User: A leucine on one of the target's helices sits amid the contacts in this site, with two binder helices closing around it. The target is an SCP2 domain-containing protein from Virgibacillus, and the design is a 63-residue minibinder.

Target: MLEAGRILQQMNEAINEKSSIIKDMDAVYQFNFKNSDSATYQLVIREENSFVIEGIAEKADCTLHMKTEHFTYLATGKLSGTKAFLSGKLKVEGDMRLAIRLQDLISLYNKQ

Starting binder: MSELERRLEAALERMPEARRNLREQLGRAGRYLSPAEAREIFGERLPEIVETVEEMVAEAEAQ

This is the structural model for those sequences.
């Protein structure tokens, strides 16, 4: 498992500890990490539960493309999701409002 | 048109890469993003978007 996948698992753990943040939320996020060893993960959110899948299990509502390096900076608060998006370091396909919502979920992890 | 929307348009004029990334990813036929569309999509985060583009302009012009 890539470091980005491990960080994504840790984010998922934080989300489940404060699952009220995903109340009334159904979404499938897909992360396409662009490295020499490309990897795909999904964060699946179903009514106060979330889990991480390696690979593709469901149709994604919001797909994010970025390098693993940039995801690490984003997850640790060293790069804002907004700046990553505007600078082209993060590409978003699908529902942009879900991408904006994801920034709130990442912030939950960052504040630990 | 609000102050934030005016600031956004002015900043994007000076930051064509950010304008291009917005147009390509927001699905508005790639021509332009109106201030009303930006407020609809970004909502309460519009101030953060504007401030971020202005920061990018300042960094680019300081180079």
């Amino acid at each position: 498992m890539l470091e980005a996948g491990r960080i994504l698992q840790q984010m998922n753990e934080a989300i489940n500890e404060k699952s009220s943040i995903i109340k009334d939320m159904d979404a499938v996020y897909q992360f396409n990490f662009k490295n020499s060893d490309s990897a795909t993960y999904q964060l699946v959110i179903r009514e106060e539960n979330s889990f991480v899948i390696e690979g593709i299990a469901e149709k994604a509502d919001c797909t994010l493309h970025m390098k693993t390096e940039h995801f690490t900076y984003l997850a640790t608060g060293k790069l804002s999701g907004t700046k990553a998006f505007l600078s082209g370091k993060l590409k978003v396909e699908g529902d942009m409002r879900l991408a904006i919502r994801l920034q709130d979920l990442i912030s939950l992890y960052n504040k630990q | 048109m609000s102050e934030l929307e005016r600031r956004l348009e002015a900043a994007l004029e000076r930051m064509p890469e950010a304008r291009r990334n917005l147009r390509e990813q927001l699905g508005r036929a790639g021509r332009y993003l109106s201030p009303a569309e930006a407020r609809e999509i970004f909502g309460e985060r519009l101030p953060e978007i504007v401030e971020t583009v202005e920061e990018m302009v300042a960094e680019a012009e300081a180079q």

How do they meet?

Model: All structures and binding changes here come from computation, not experiment. That leucine is the target's Leu86. The binder's second helix lies against it and the neighbouring Phe85, while its third runs past the target's Thr82, Lys83 and Ile100.

User: Each step modifies the best design so far, initially this one. Are L22D and R45Q an upgrade?

Model: No, they are a large predicted downgrade, with no reliable binding pose. The binder's Leu22 rests on the target's Phe85 and Leu86, where aspartate would bury a charge. Glutamine cannot keep Arg45's salt bridge to the target's Asp104. Either change could contribute.

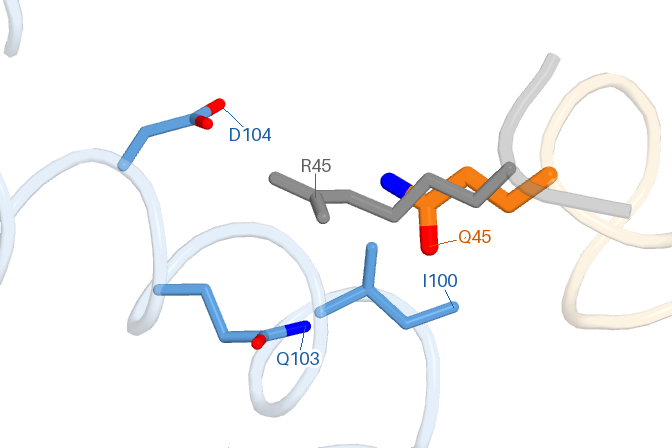
R45Q near the target's Ile100, Gln103 and Asp104, with the old side chain gray, the new one orange and target residues blue. Throughout, dashed lines are the polar contacts of just the one model drawn; the text goes by what most predictions agree on, which may be fewer bonds.

User: Imagine E48F with E59D. How would affinity compare?

Model: Predicted affinity is lower, and the pose is uncertain. Phenylalanine cannot make Glu48's hydrogen bonds to the target's Thr82 and Gln103, and aspartate may be too short for Glu59's salt bridge to its Lys83.

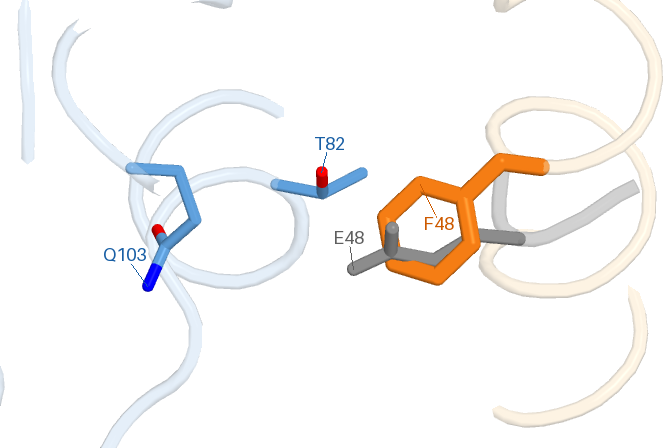
E48F beside the target's Thr82 and Gln103.

User: What do A18V and V53Y do to recognition?

Model: It is predicted to suffer badly. The binder's Ala18 and Val53 touch the target's Leu86 from different helices. Enlarging both may crowd it, though no dependable pose shows this.

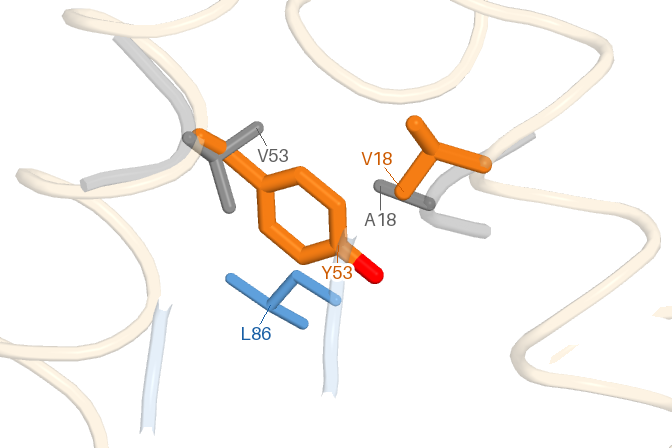
V53Y and A18V around the target's Leu86.

User: Are E17Q and T52Q an upgrade?

Model: No, a predicted downgrade, without a trustworthy pose. The binder's Glu17 only grazes the target, whereas Thr52 nestles among the target's Thr82, Lys83 and Leu86. A longer glutamine may fit poorly there.

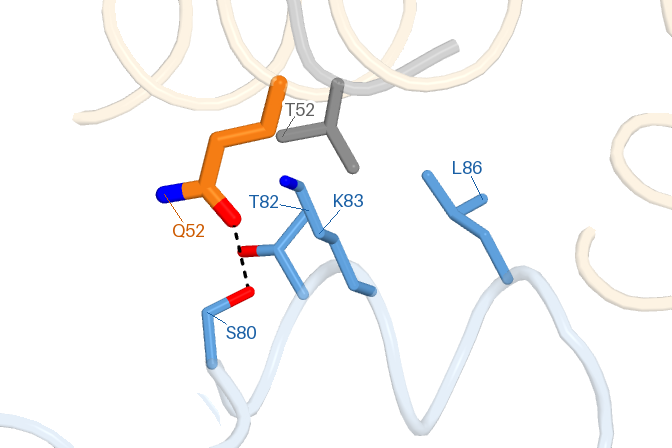
T52Q among the target's Thr82, Lys83 and Leu86.

User: How would a version with E40W and I49L compare?

Model: Its predicted affinity is comparable, so it is not kept. Glu40's backbone hydrogen bond to the target's Arg97 gives way to a glancing tryptophan contact. Binder position 49 stays hydrophobic and shifts from Thr82 to Leu86, while the binder's Ile41 gains packing against Met96. Gains and losses may cancel.

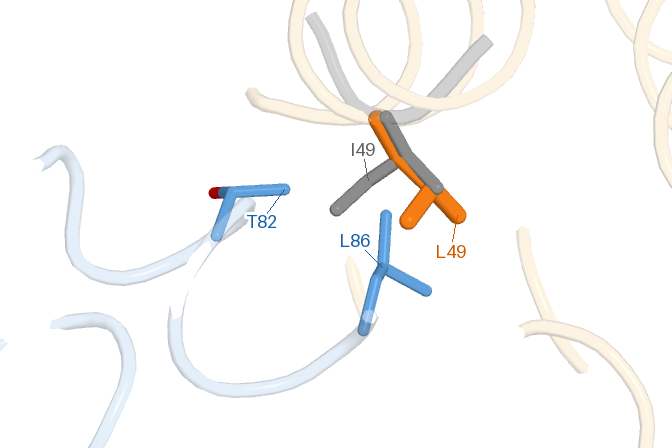
I49L near the target's Thr82 and Leu86.

User: How do A18G and E55G affect recognition?

Model: Predicted recognition suffers, and the binder has no clear placement. Glycine removes Ala18's methyl group from beside the target's Leu86. The binder's Glu55 has no steady contact to lose, but glycines can loosen both helices.

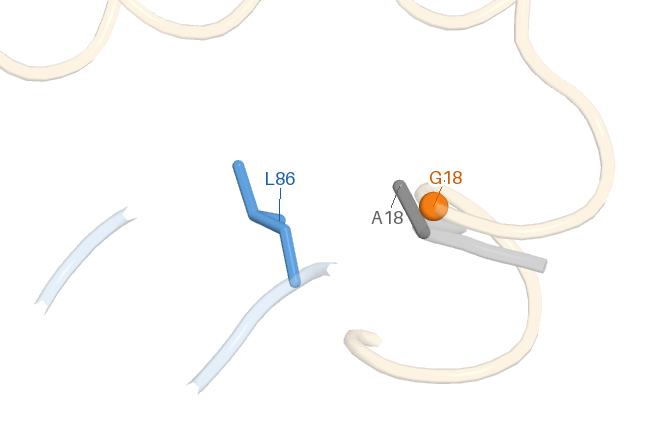
A18G beside the target's Leu86.

User: Do I41Q and M56D make an upgrade?

Model: No, a steep predicted downgrade, with an unresolved pose. The binder's Ile41 brushes the target's Met96, Arg97 and Ile100, and Met56 covers its Leu86 and Ser87. Polar replacements probably suit the greasy parts of these surfaces poorly.

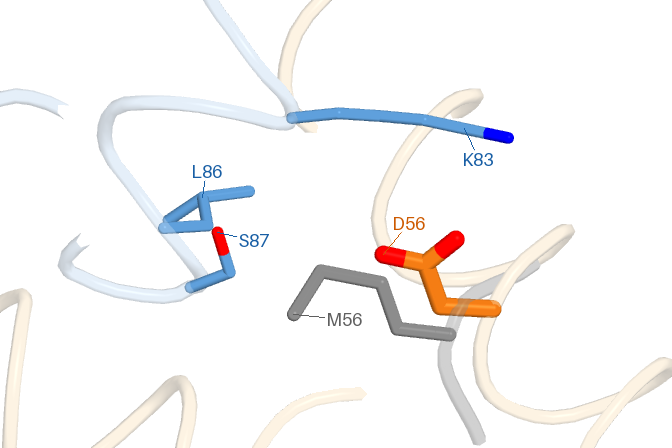
M56D near the target's Lys83, Leu86 and Ser87.

User: Suppose the only differences are A18Q and T52S. What happens to affinity?

Model: It is expected to fall, with no convincing pose. Glutamine brings polar bulk beside the target's Leu86, and serine lacks the methyl group of the closely packed Thr52. Both positions may be sensitive to size.

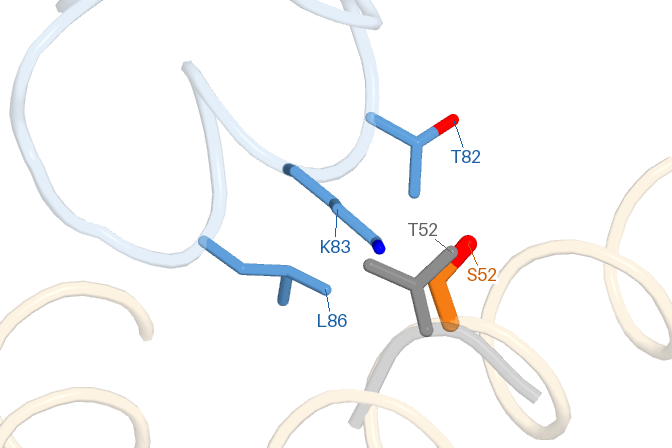
T52S beside the target's Thr82, Lys83 and Leu86.

User: Can you explain the effect of R45D and E48P on recognition?

Model: It suffers in the prediction. The binder's Asp45 still touches the target's Ile100 but loses Gln103 and the salt bridge to Asp104. Pro48 gives up the hydrogen bonds to Thr82 and Gln103 and may strain its helix. The binder's Asn21 newly touches Gly88, apparently without compensating.

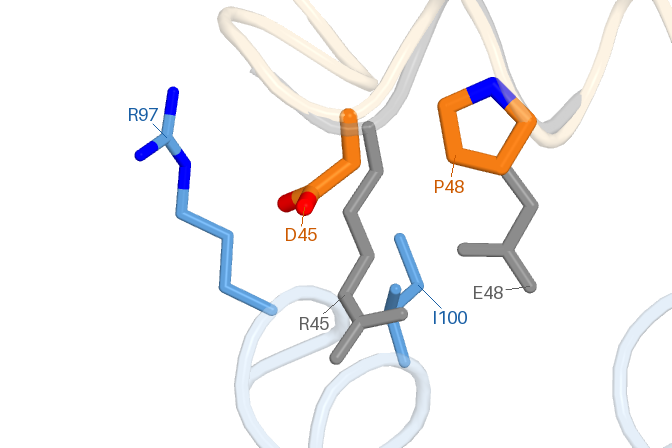
R45D and E48P near the target's Arg97 and Ile100, with the old binder laid onto the new pose.

User: Are N21K and I49V an upgrade?

Model: No, they are a predicted downgrade, and the pose is doubtful. Lysine may not reproduce Asn21's hydrogen bond to the backbone of the target's Leu86, while valine shortens the side chain that meets its Thr82.

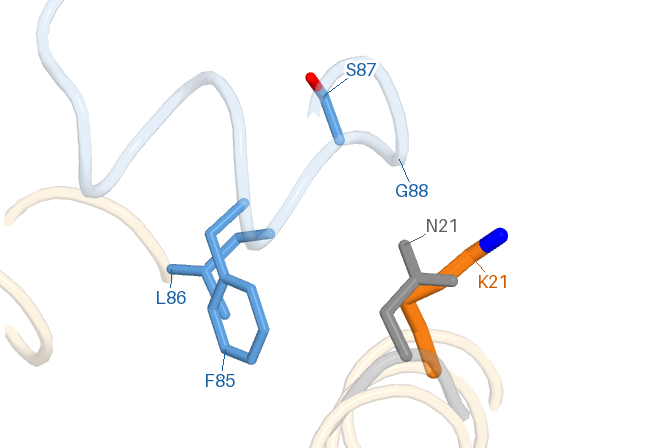
N21K near the target's Leu86, Ser87 and Gly88.

User: Picture E17D with E48R. Where does affinity land?

Model: Lower, by prediction, and without a settled pose. The binder's position 17 is peripheral. Arginine reverses the charge and adds length where Glu48 meets the target's Thr82 and Gln103, which may be the greater disturbance.

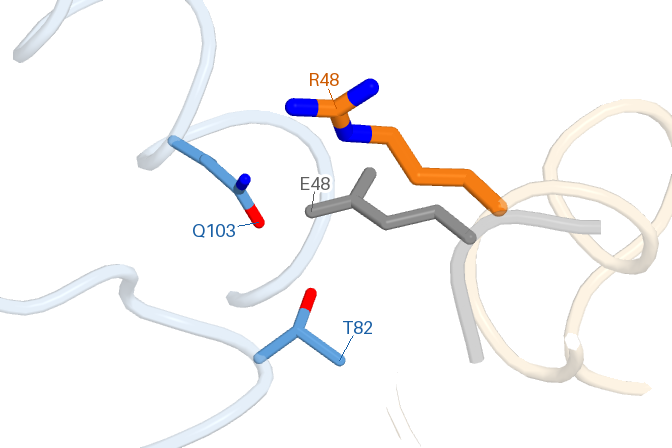
E48R near the target's Thr82 and Gln103.

User: What happens to recognition with N21H and G43A?

Model: It is predicted to improve greatly, making this the best design so far. Where Asn21 hydrogen-bonds to the backbone of the target's Leu86, His21 bonds to that of Ser87 and lays its ring against Leu86, Ser87 and Gly88. Ala43 makes no steady contact but may stiffen the third helix, so credit cannot be divided.

Elsewhere, the binder's Arg28 pairs with Glu93, close to the like-charged Lys91, and its Tyr32 reaches Gly94. Ala18 and Val53 lose packing on Leu86, and the Arg45 salt bridge disappears, so that pairing seems dispensable.

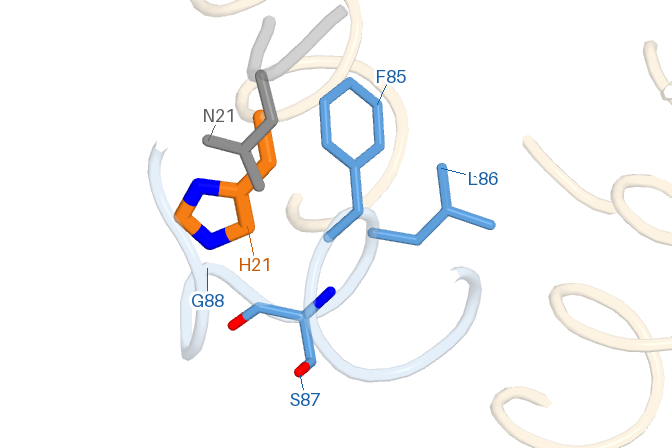
N21H beside the target's Leu86, Ser87 and Gly88.

User: On that new base, are M15H and R28I an upgrade?

Model: Yes, a predicted upgrade, and both carry forward. Ile28 gives up the salt bridge to the target's Glu93 but packs against Lys91 and Glu93 on the strand. Removing a positive charge beside Lys91 plausibly helps, and long charged side chains offer carbon stems to pack on. The binder's position 15, in a loop, has no steady contact either way.

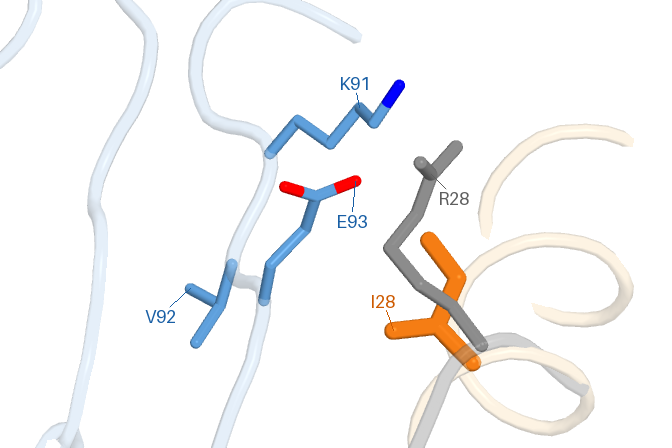
R28I against the target's Lys91, Val92 and Glu93.

User: How would affinity compare with Y32D and L33Y added?

Model: Predicted affinity is lower. In the binder's loop, Leu33 only skims the target's Asp95, whereas Tyr33 packs and hydrogen-bonds with Asp95 and the Met96 region. However, Asp32 nearly loses Tyr32's contact with Gly94 and brings negative charge near the target's Glu93 and Asp95, which may outweigh that gain.

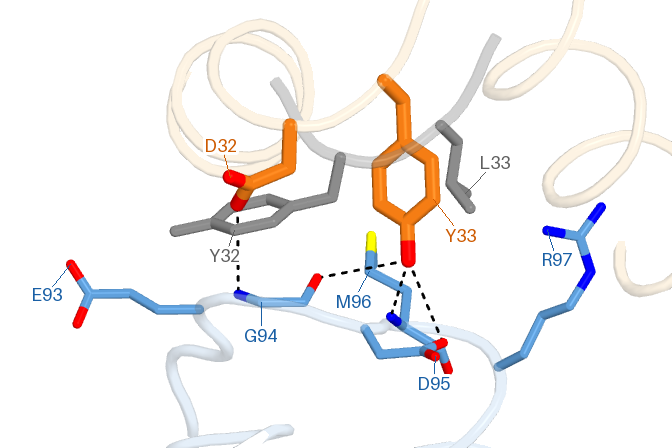
L33Y and Y32D along the target's Glu93, Gly94, Asp95 and Met96.

User: How does recognition respond to I49E and M56W?

Model: It is predicted to suffer severely, leaving no credible pose. Glutamate puts a charge where the binder's Ile49 lightly touches the target's Thr82 and Leu86. Rigid tryptophan may not fit where flexible Met56 lies across Lys83, Leu86 and Ser87.

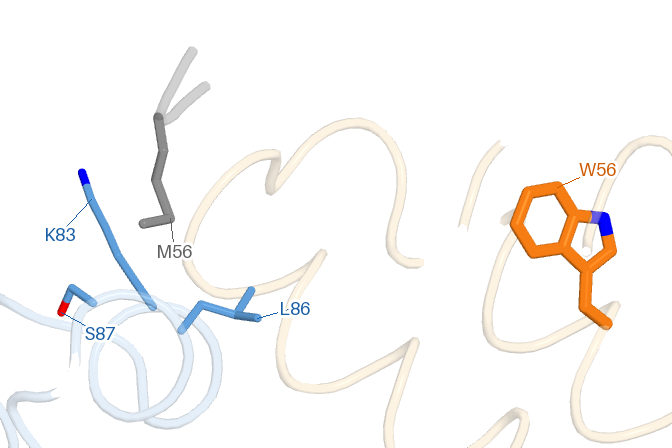
M56W near the target's Lys83, Leu86 and Ser87, with the variant laid onto the earlier design's pose.

User: Are E48A and V53I an upgrade?

Model: No, a predicted sideways move, and neither is kept. Ala48 loses the hydrogen bond to the target's Thr82, while Ile53 packs on Leu86 as valine does in the current design. That bond therefore looks nonessential, unless isoleucine offsets its loss.

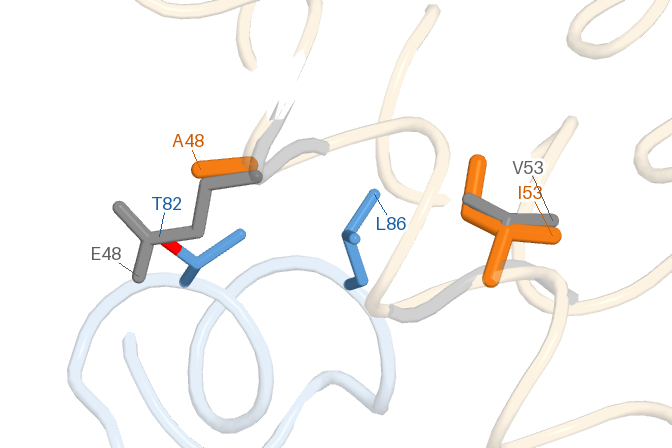
E48A and V53I beside the target's Thr82 and Leu86.

User: Imagine Q25L with R45D. How does affinity compare?

Model: It is much lower in the prediction. Leu25 keeps contact with the target's Phe85 and touches Met96, but cannot make Gln25's hydrogen bond to the Val92 backbone, possibly leaving a polar group covered and unpartnered. Asp45 withdraws from Ile100, and the binder's Ile28 and Met56 lose packing on Glu93 and Lys83 respectively.

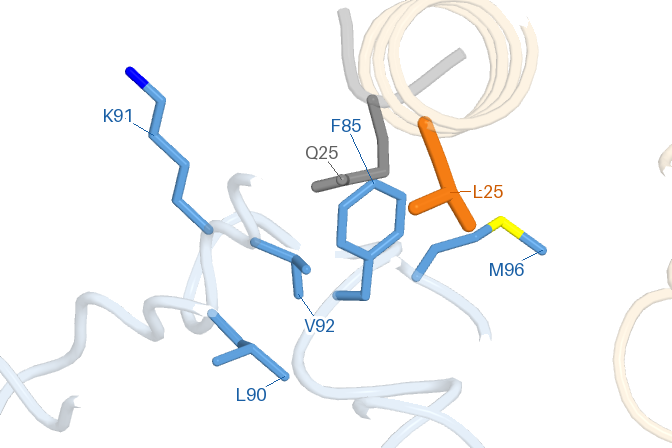
Q25L among the target's Phe85, Val92 and Met96.

User: What is the effect of A29M and L33H on recognition?

Model: Predicted recognition improves, and this becomes the best design so far. Met29 packs against the target's Met96, which alanine scarcely reaches. His33 goes beyond leucine's light touch, packing on Asp95 and Met96 and hydrogen-bonding to the Met96 backbone. Tyrosine makes similar contacts there, but this time Tyr32 is retained. The binder's Ile41 and Ile49 also gain packing on Met96 and Phe85 respectively. Fuller burial of Met96 is a likely explanation.

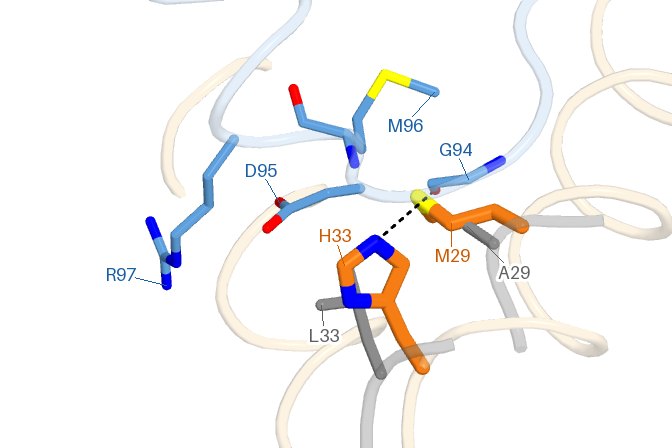
L33H and A29M around the target's Asp95 and Met96.

User: Are Q25H and E48M an upgrade over that?

Model: No, a large predicted downgrade. His25 still touches the target's Phe85 and Val92 but loses Met96 and the Val92 backbone hydrogen bond. Met48 hardly reaches Thr82. The binder's Glu44 and Glu55 also lose salt bridges to Arg97 and Lys83. Since losing Glu48 is tolerated in the alanine variant, position 25 is the stronger suspect, though it is never changed alone.

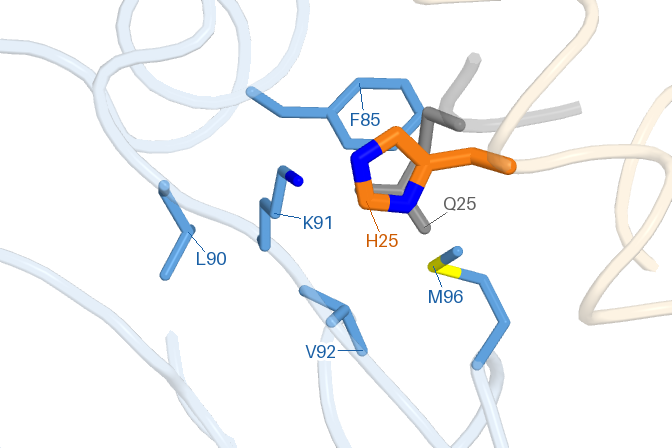
Q25H among the target's Phe85, Val92 and Met96.

User: Which design is best overall?

Model: The one carrying M15H, N21H, R28I, A29M, L33H and G43A. It is predicted to bind far better than the start, with a confidently modelled interface.

Final binder: MSELERRLEAALERHPEARRHLREQLGIMGRYHSPAEAREIFAERLPEIVETVEEMVAEAEAQ

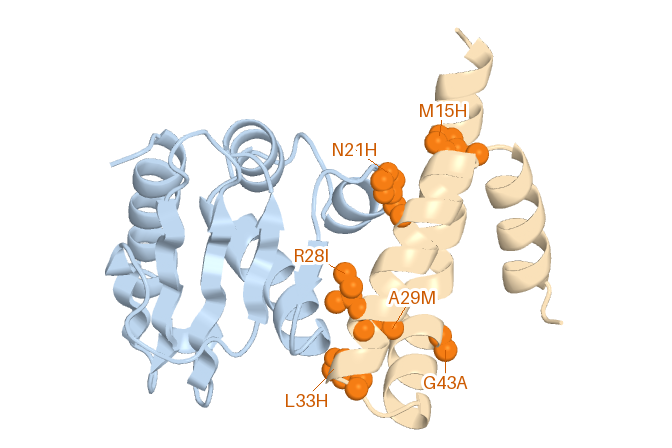
The final complex, with the target pale blue, the binder pale orange and side chains that differ from the start as orange spheres.

User: What does this target want from a binder?

Model: The predictions favor close hydrophobic cover over the target's Phe85, Leu86 and Met96. The binder's Leu22, Ile49, Thr52, Val53 and Met56 surround the first two, while Met29 and Ile41 meet the third. They also favor polar side chains that reach exposed target backbone: Gln25 at Val92, His33 at Met96, and His21 against the Leu86 to Gly88 turn.

At the edges, the favored design has uncharged Ile28 on the strand, aromatic Tyr32 over Gly94, and Arg45 against Ile100. Its glutamates pair with the target's Lys83, Lys91 and Arg97.

The predictions argue against charges or much larger rings around Leu86, aspartate at binder positions 32 and 45, glycine or proline in the contacting helices, and replacing Gln25. Because the changes come in pairs, each preference for a single residue remains an inference.